# Substitutions in a minibinder against the abscisic acid receptor PYL4

The target was the abscisic acid receptor PYL4 from Euphyllophyta.

Target sequence: MHKHACRAPPFLRRIRRRHRPDSNDGSKRFPSLSCDATAARFHTHEVGPNQCCSAVIQEISAPISTVWSVVRRFDNPQAYKHFLKSCSVIDGDGGNVGSLRQVHVVSGLPAASSTERLDILDDERHVISFSVVGGDHRLSNYRSVTTLHSSPVSGTVVVESYVVDVPPGNTKEETCDFVDVHKRSEISVI

Starting binder sequence: MSRSEEIKEDFRKAVREMIKAVKEGKLEEYEKVEKEFFEKYPGVDKIPFEFWFKKLKEGKITANEFVLFLVKFGMVPEDLLEFVKEQLKK

In silico complex, binder last:
């Protein structure tokens, strides 16, 4: 079986969100990013045949510099990820590309740990990217890119896209919906 | 018992009760156990439980699928895996 290499669906198209529980409209589109095409390139992923990709787009009522000051800290994800118990930088300085962190979830979720590598940290363009490279955790081969953009309406638009393996017996939709809910919950506490 | 050990023991008990309730079709019992645990321990990530239970209530997944997804997404303590195997045979 050949590996399917494809770009994630157009993340930069307008997103339609349905809040009604009974809605069958599955027309999800990524918002048109009014910032630039360079951000679009960061959110293009190669997706294997047993992987899914998705993006979460959120608006935060805070200046971009404030949001970035939290999101950029590869060595301190627990500042906004409330389910994390601890984070230790186990290789590198935590701010240079190639740094490794080991993350543990809150007690009561035993054996959940993740080893993650910093892939991009660009303070000028507000881009951070990391990959899961090991650990005894729920989802395998997760990799993500987060970009921040100024919004005159809300202050900051956060775009996070990712690719992850689909666990055996799950659908791509189930897997990405699960991850999407977590990602929305992380950013909303900033 | 330390706070960490108390959370782990209460979590194990809650997950066991949740699985049993779902397998027995007692969804109100599930909701009671879920609410009591996460009100006592609000720092523990409740999203995976709420997410899969919502799909169960909506009829999008079966009770066995609910249990399997909790295992696959790391929500079941390792020392409950034999209990899970027994429940899935029912």
């Amino acid at each position: 079986m050949h590996k399917h290499a494809c770009r994630a669906p157009p993340f930069l198209r307008r997103i339609r969100r349905r809040h009604r529980p009974d809605s069958n409209d599955g027309s999800k589109r990524f918002p048109s990013l009014s910032c630039d095409a360079t951000a679009a390139r960061f959110h293009t992923h190669e997706v294997g045949p047993n992987q899914c990709c998705s993006a979460v787009i959120q608006e935060i009522s805070a200046p971009i510099s404030t949001v970035w000051s939290v999101v950029r800290r590869f060595d301190n994800p627990q500042a906004y990820k409330h389910f994390l118990k601890s984070c230790s930088v186990i290789d590198g300085d935590g701010g240079n590309v190639g740094s490794l962190r080991q993350v543990h979830v809150v007690s009561g979720l035993p054996a959940a740990s993740s080893t993650e590598r910093l892939d991009i940290l660009d303070d000028e363009r507000h881009v951070i990217s990391f990959s899961v490279v090991g650990g005894d955790h729920r989802l395998s081969n997760y990799r993500s890119v987060t970009t921040l953009h100024s919004s005159p309406v809300s202050g900051t638009v956060v775009v996070e896209s990712y690719v992850v393996d689909v666990p055996p017996g799950n659908t791509k939709e189930e897997t990405c919906d699960f991850v999407d809910v977590h990602k929305r919950s992380e950013i909303s506490v900033i | 018992m330390s706070r960490s050990e108390e959370i782990k023991e209460d979590f194990r008990k809650a997950v066991r009760e949740m699985i049993k309730a779902v397998k027995e079709g007692k969804l109100e019992e599930y909701e009671k156990v879920e609410k009591e645990f996460f009100e006592k321990y609000p720092g523990v990530d409740k999203i995976p439980f709420e997410f899969w239970f919502k799909k169960l209530k909506e009829g999008k997944i079966t009770a066995n699928e609910f249990v399997l997804f909790l295992v696959k997404f790391g929500m079941v303590p390792e020392d409950l895996l034999e209990f899970v195997k027994e429940q899935l045979k029912k």

Every structure and outcome here was computed, and none was measured.

## Helix 4 and the loop that follows it

The first mutant carried M75G, in the binder loop after helix 4, where methionine had rested against target L109 and R138. It ranked far better than the start and became the baseline, the design on which further substitutions were made. Glycine only grazed target P110, while binder F73 gained contact with target P167. Removing the long side chain may have relieved crowding or let the loop turn more easily.

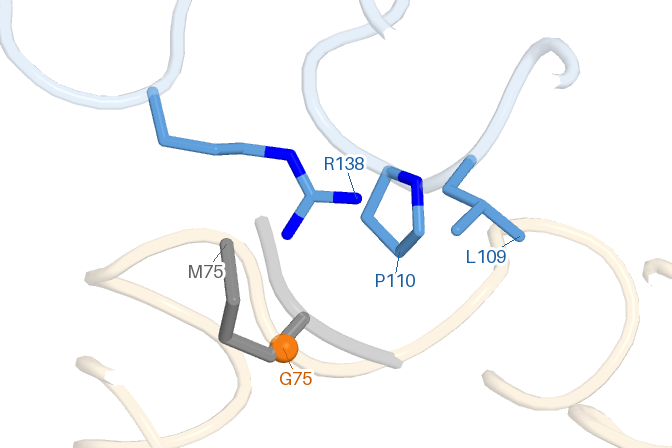
M75G beside target L109, P110 and R138, with the old side chain in gray, the new one in orange and target residues in blue. Here and below, any dashes link polar atoms that lie close in one sampled model; the text counts only contacts that most of the models share.

F73Y added a hydroxyl to a helix 4 ring that lay among target L139, P167, N170, T175 and F178. The mutant ranked far worse and was dropped. Tyrosine kept target F178 and hydrogen-bonded to N170 and, through its backbone, R138, but lost L139 and P167. The largely nonpolar site probably could not take the hydroxyl without shifting the ring.

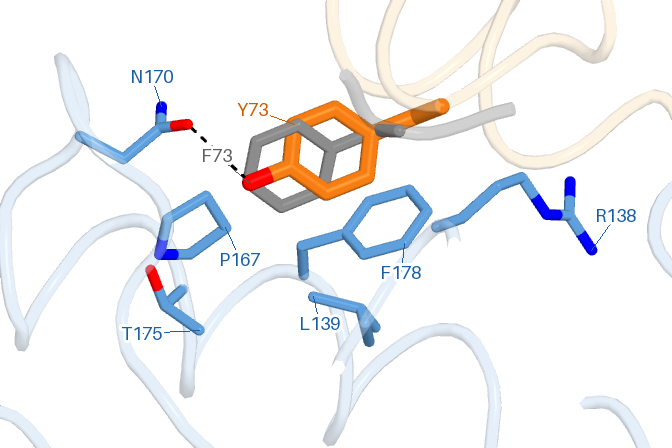
F73Y among target R138, L139, P167, N170 and F178.

One turn earlier in the helix, F69Q replaced a phenylalanine that leaned on target N170. This ranked better and was carried forward. Glutamine formed a hydrogen bond with N170, as did binder K72. An amide seemed a more suitable partner for the target's asparagine than an aromatic ring.

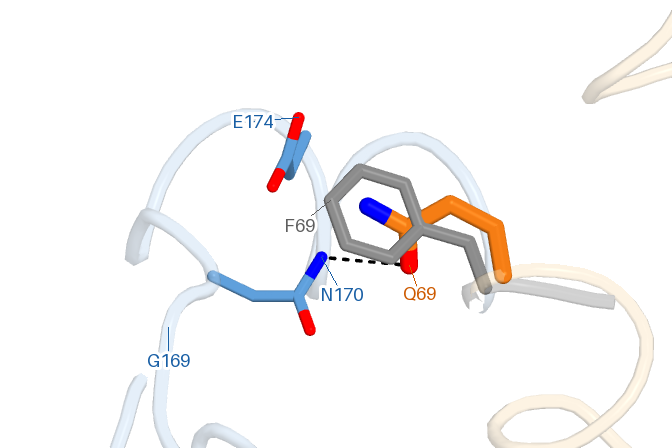
F69Q near target G169, N170 and E174.

K72A removed the helix 4 lysine that hydrogen-bonded to target N170 and the backbone of P168. It ranked far worse, so lysine stayed. Alanine made a backbone hydrogen bond to target R138 but retained neither of the lysine's bonds, suggesting that a polar hold on this target loop mattered.

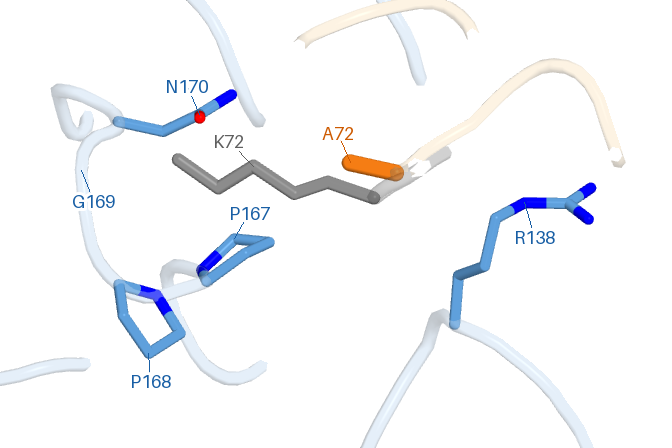
K72A with target R138, P167, P168 and N170.

F73Y was tried again with binder Q69 now present, replacing a ring that touched target L139, P167, N170 and F178. Once more it ranked far worse and was discarded. Tyrosine kept target L139 this time and again bonded to R138 and N170. Contact with target P167 disappeared in both backgrounds, consistent with a poorer fit that added hydrogen bonds could not offset.

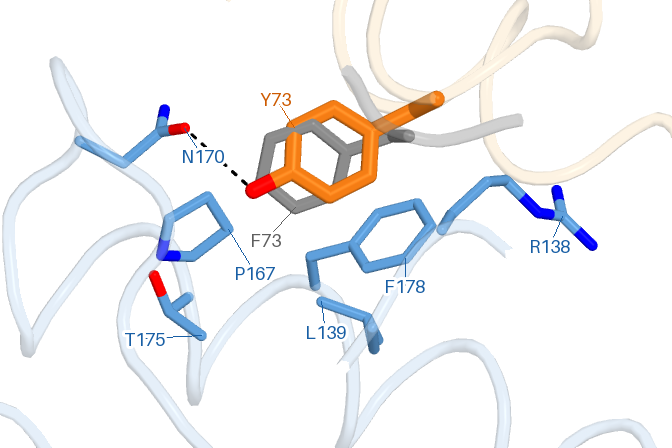
F73Y in the Q69 background, with target R138, L139, P167, N170 and F178.

## The loop before helix 3 and the face of helix 4

V44E put an acid in the binder loop before helix 3, where valine touched target S107. The mutant ranked worse and was not kept. Glutamate still reached S107, but binder I47 lost contact with target F178. A charge with no evident partner may have been costly at the interface.

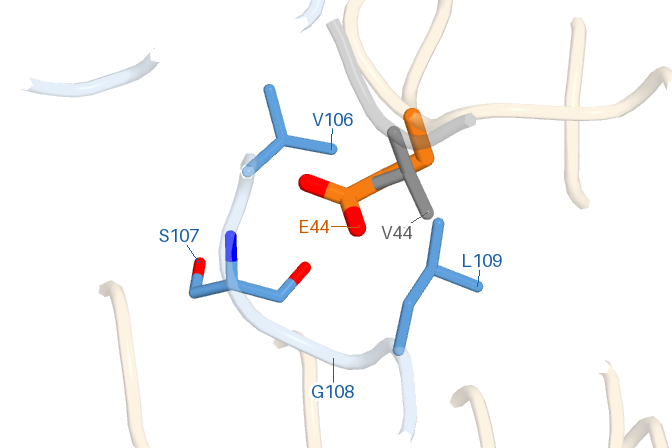
V44E beside target V106, S107, G108 and L109.

Q69K/K72A changed both helix 4 residues that hydrogen-bonded to target N170, with binder K72 also holding the backbone of target P168. The pair ranked about level with the baseline, which was retained. K69 bonded to target N170 and formed a salt bridge with E174, while A72 made only faint contact. Since K72A alone had ranked far worse against the same baseline, the lysine at 69 appeared to compensate, perhaps through that salt bridge.

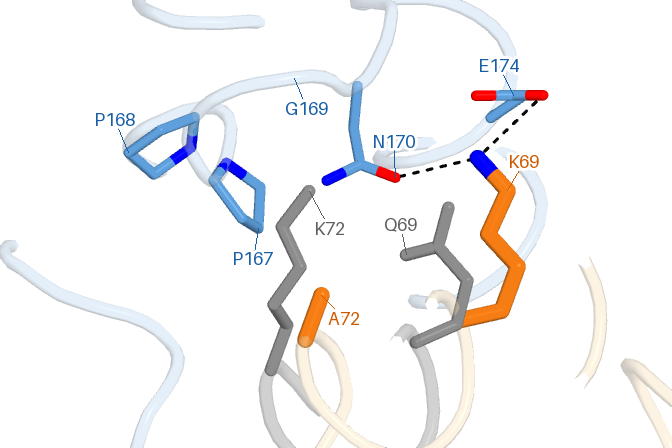
Q69K/K72A with target P167, P168, N170 and E174.

F73E exchanged the binder ring lying against target L139, P167, N170 and F178 for a carboxylate. It ranked far worse and was set aside. Of those contacts only F178 survived, and binder K72 lost its bond to target N170. The likely cost was lost hydrophobic packing, together with a charge in nonpolar surroundings.

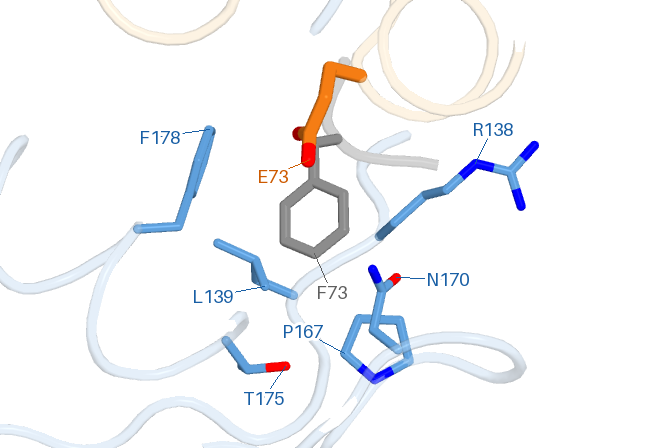
F73E among target L139, P167, N170 and F178.

V71Y enlarged a helix 4 residue whose backbone hydrogen-bonded to target R138. The ranking was essentially unchanged, and valine remained. Tyrosine preserved the bond and lay against R138, which also gained a salt bridge from binder E78, while binder P77 reached target L109. These added contacts did not explain the flat result.

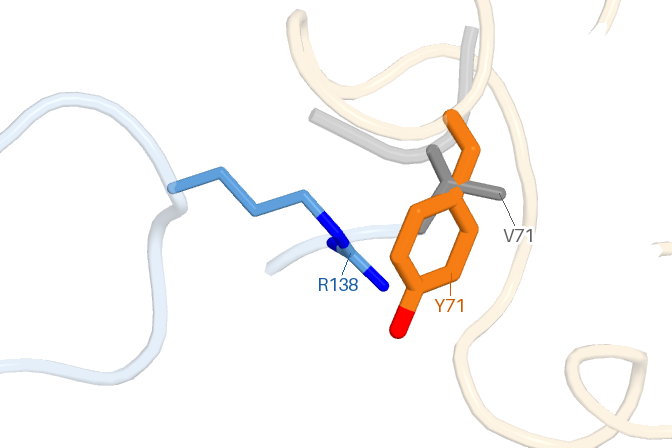
V71Y next to target R138.

## Helix 1 and the residues facing target R138

F11Y/E78D altered a helix 1 phenylalanine that touched target L109 and a helix 5 glutamate with no consistent target contact. This mutant ranked better and became the baseline. Y11 stayed on target L109, which binder R12 and P77 now also touched, and D78 met target P110 and formed a salt bridge with R138. The shorter acid may have been better placed, but neither substitution was tested alone, so the gain belonged to the pair.

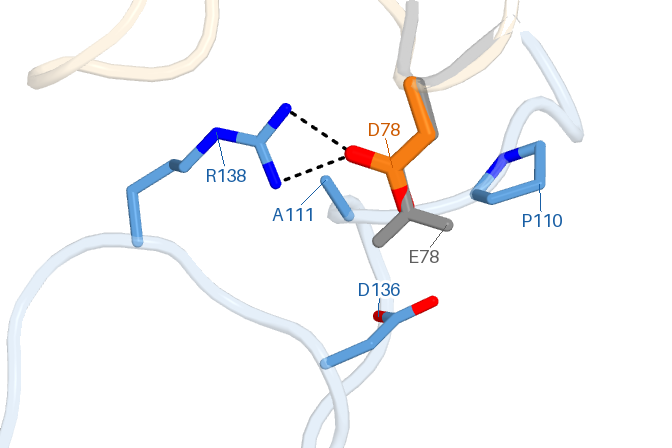
E78D with target P110, A111, D136 and R138.

Y11L/V71Q replaced the binder ring on target L109 and the valine whose backbone bonded to target R138. Together they ranked worse, and neither was kept. Leucine touched target G108 and L109, but binder K8 and R12 lost L109, and Q71 only brushed target R138. Either looser helix 1 packing or the missing backbone bond could have been responsible.

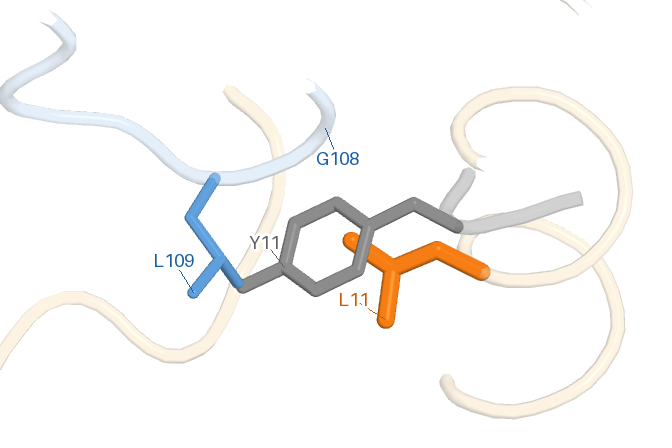
Y11L beside target G108 and L109.

## Helix 3 and the surrounding contacts

P48F placed a large ring early in binder helix 3, where proline sat against target F178. The result ranked far worse, leaving the baseline in place. Phenylalanine still touched F178, but binder I47 no longer did, and binder V76 lost its backbone bond to target R138. Proline's compact shape or rigid backbone probably helped seat the helix.

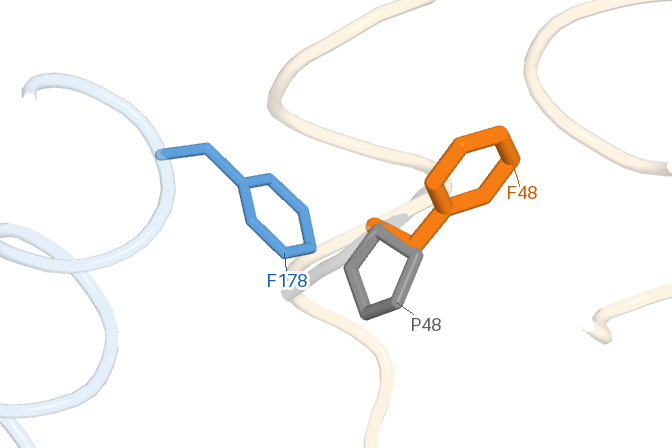
P48F against target F178.

G43T/F51D changed a binder loop glycine that skimmed target H82, F83 and V106, and a helix 3 phenylalanine that lay across target D177, F178 and V181. The mutant ranked far worse and was rejected. Its position on the target could not be predicted reliably, so no new contacts could be read. Aspartate may have given up hydrophobic packing and been repelled by target D177, though threonine could also have strained the loop.

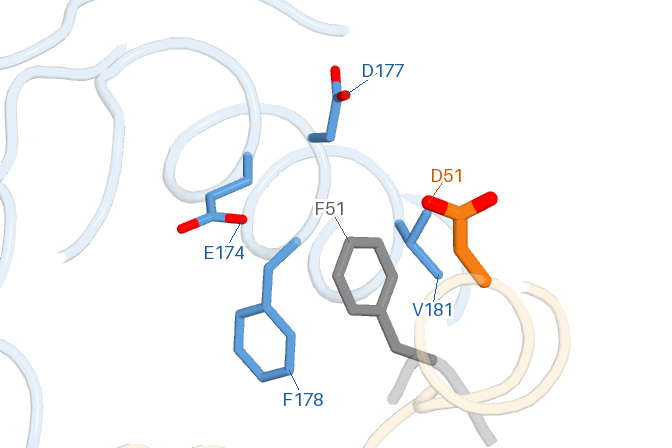
F51D laid onto the earlier design's pose, with target E174, D177, F178 and V181.

In helix 1, K8M replaced a lysine that ran along target G108 and L109. It ranked worse, and lysine was retained. Methionine touched only G108, and binder R12 also lost target L109. The more hydrophobic side chain apparently supported this contact less well than lysine had.

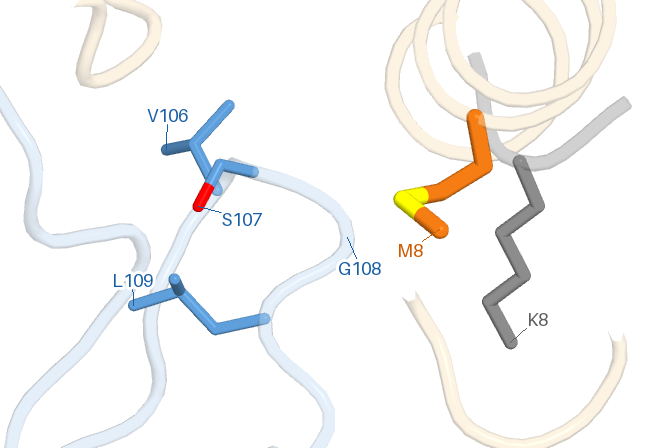
K8M alongside target V106, S107, G108 and L109.

F51A trimmed the helix 3 ring covering target D177, F178 and V181 to a methyl group. This ranked far worse and was not carried forward. Again the prediction gave no dependable placement for the binder. Because alanine added no charge, loss of the ring seemed enough to unsettle the modelled interface, which might also have accounted for G43T/F51D.

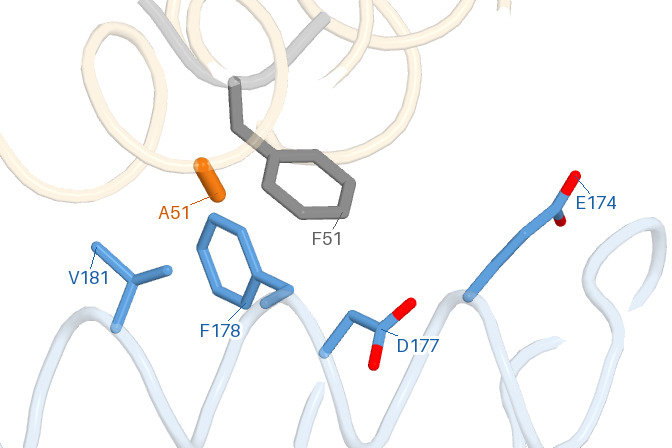
F51A with target E174, D177, F178 and V181.

D45M replaced the binder loop aspartate that touched target F83 and hydrogen-bonded to H182. The mutant ranked far worse, so aspartate stayed. Methionine contacted both target residues without the hydrogen bond, and binder I47 lost target V181. The polar link probably positioned the loop and nearby helix in a way that nonpolar contact could not.

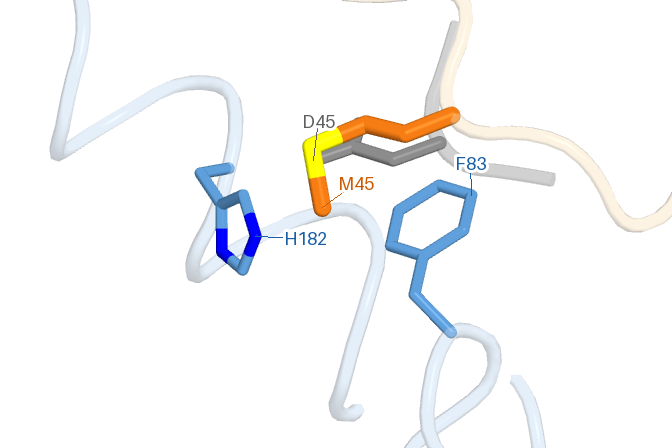
D45M beside target F83 and H182.

K72A was repeated on the baseline containing Y11 and D78, again removing the lysine bonded to target N170 and the P168 backbone. Here too it ranked far worse and was dropped. Alanine made only glancing contact with target R138 and N170. With no lysine at binder position 69, nothing appeared to make up for the lost bonds.

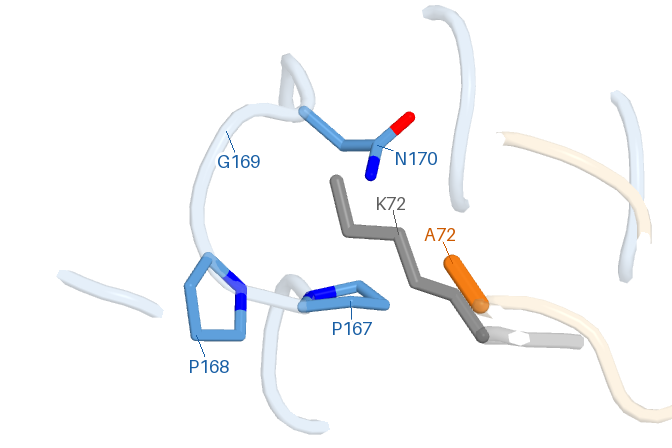
K72A in the Y11/D78 background, with target P167, P168, G169 and N170.

## The whole interface

The best design carried F11Y/F69Q/M75G/E78D. It ranked far better than the start, and its interface was predicted with confidence.

Final binder sequence: MSRSEEIKEDYRKAVREMIKAVKEGKLEEYEKVEKEFFEKYPGVDKIPFEFWFKKLKEGKITANEFVLQLVKFGGVPDDLLEFVKEQLKK

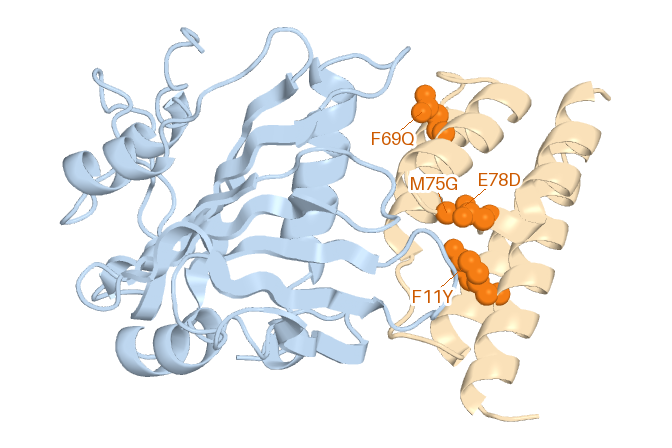
The final complex, with the target in pale blue, the binder in pale orange and side chains that differ from the start as orange spheres.

The predictions favored a nonpolar core around target F178. On the binder this meant phenylalanine at 51, compact proline at 48 and phenylalanine at 73, which also reached target L139 and P167. Binder I47 shared this surface but was never varied.

Around the core, they favored specific polar partners: binder D45 for target H182, and glutamine at binder position 69 with lysine at 72 for the target loop around N170. Losing that lysine was tolerated only when position 69 supplied another. Near target L109, P110 and R138, the preferred binder had glycine at 75, lysine at 8 and the Y11/D78 pair, while position 71 accepted valine or tyrosine.

The predictions argued against a hydroxyl or acid at binder position 73, removal of the ring at 51, a large ring at 48, an acid at 44, methionine at 8, 45 or 75, and the L11/Q71 pair. Overall, they favored keeping the nonpolar core closely fitted and matching the polar groups at its rim over simply adding contacts.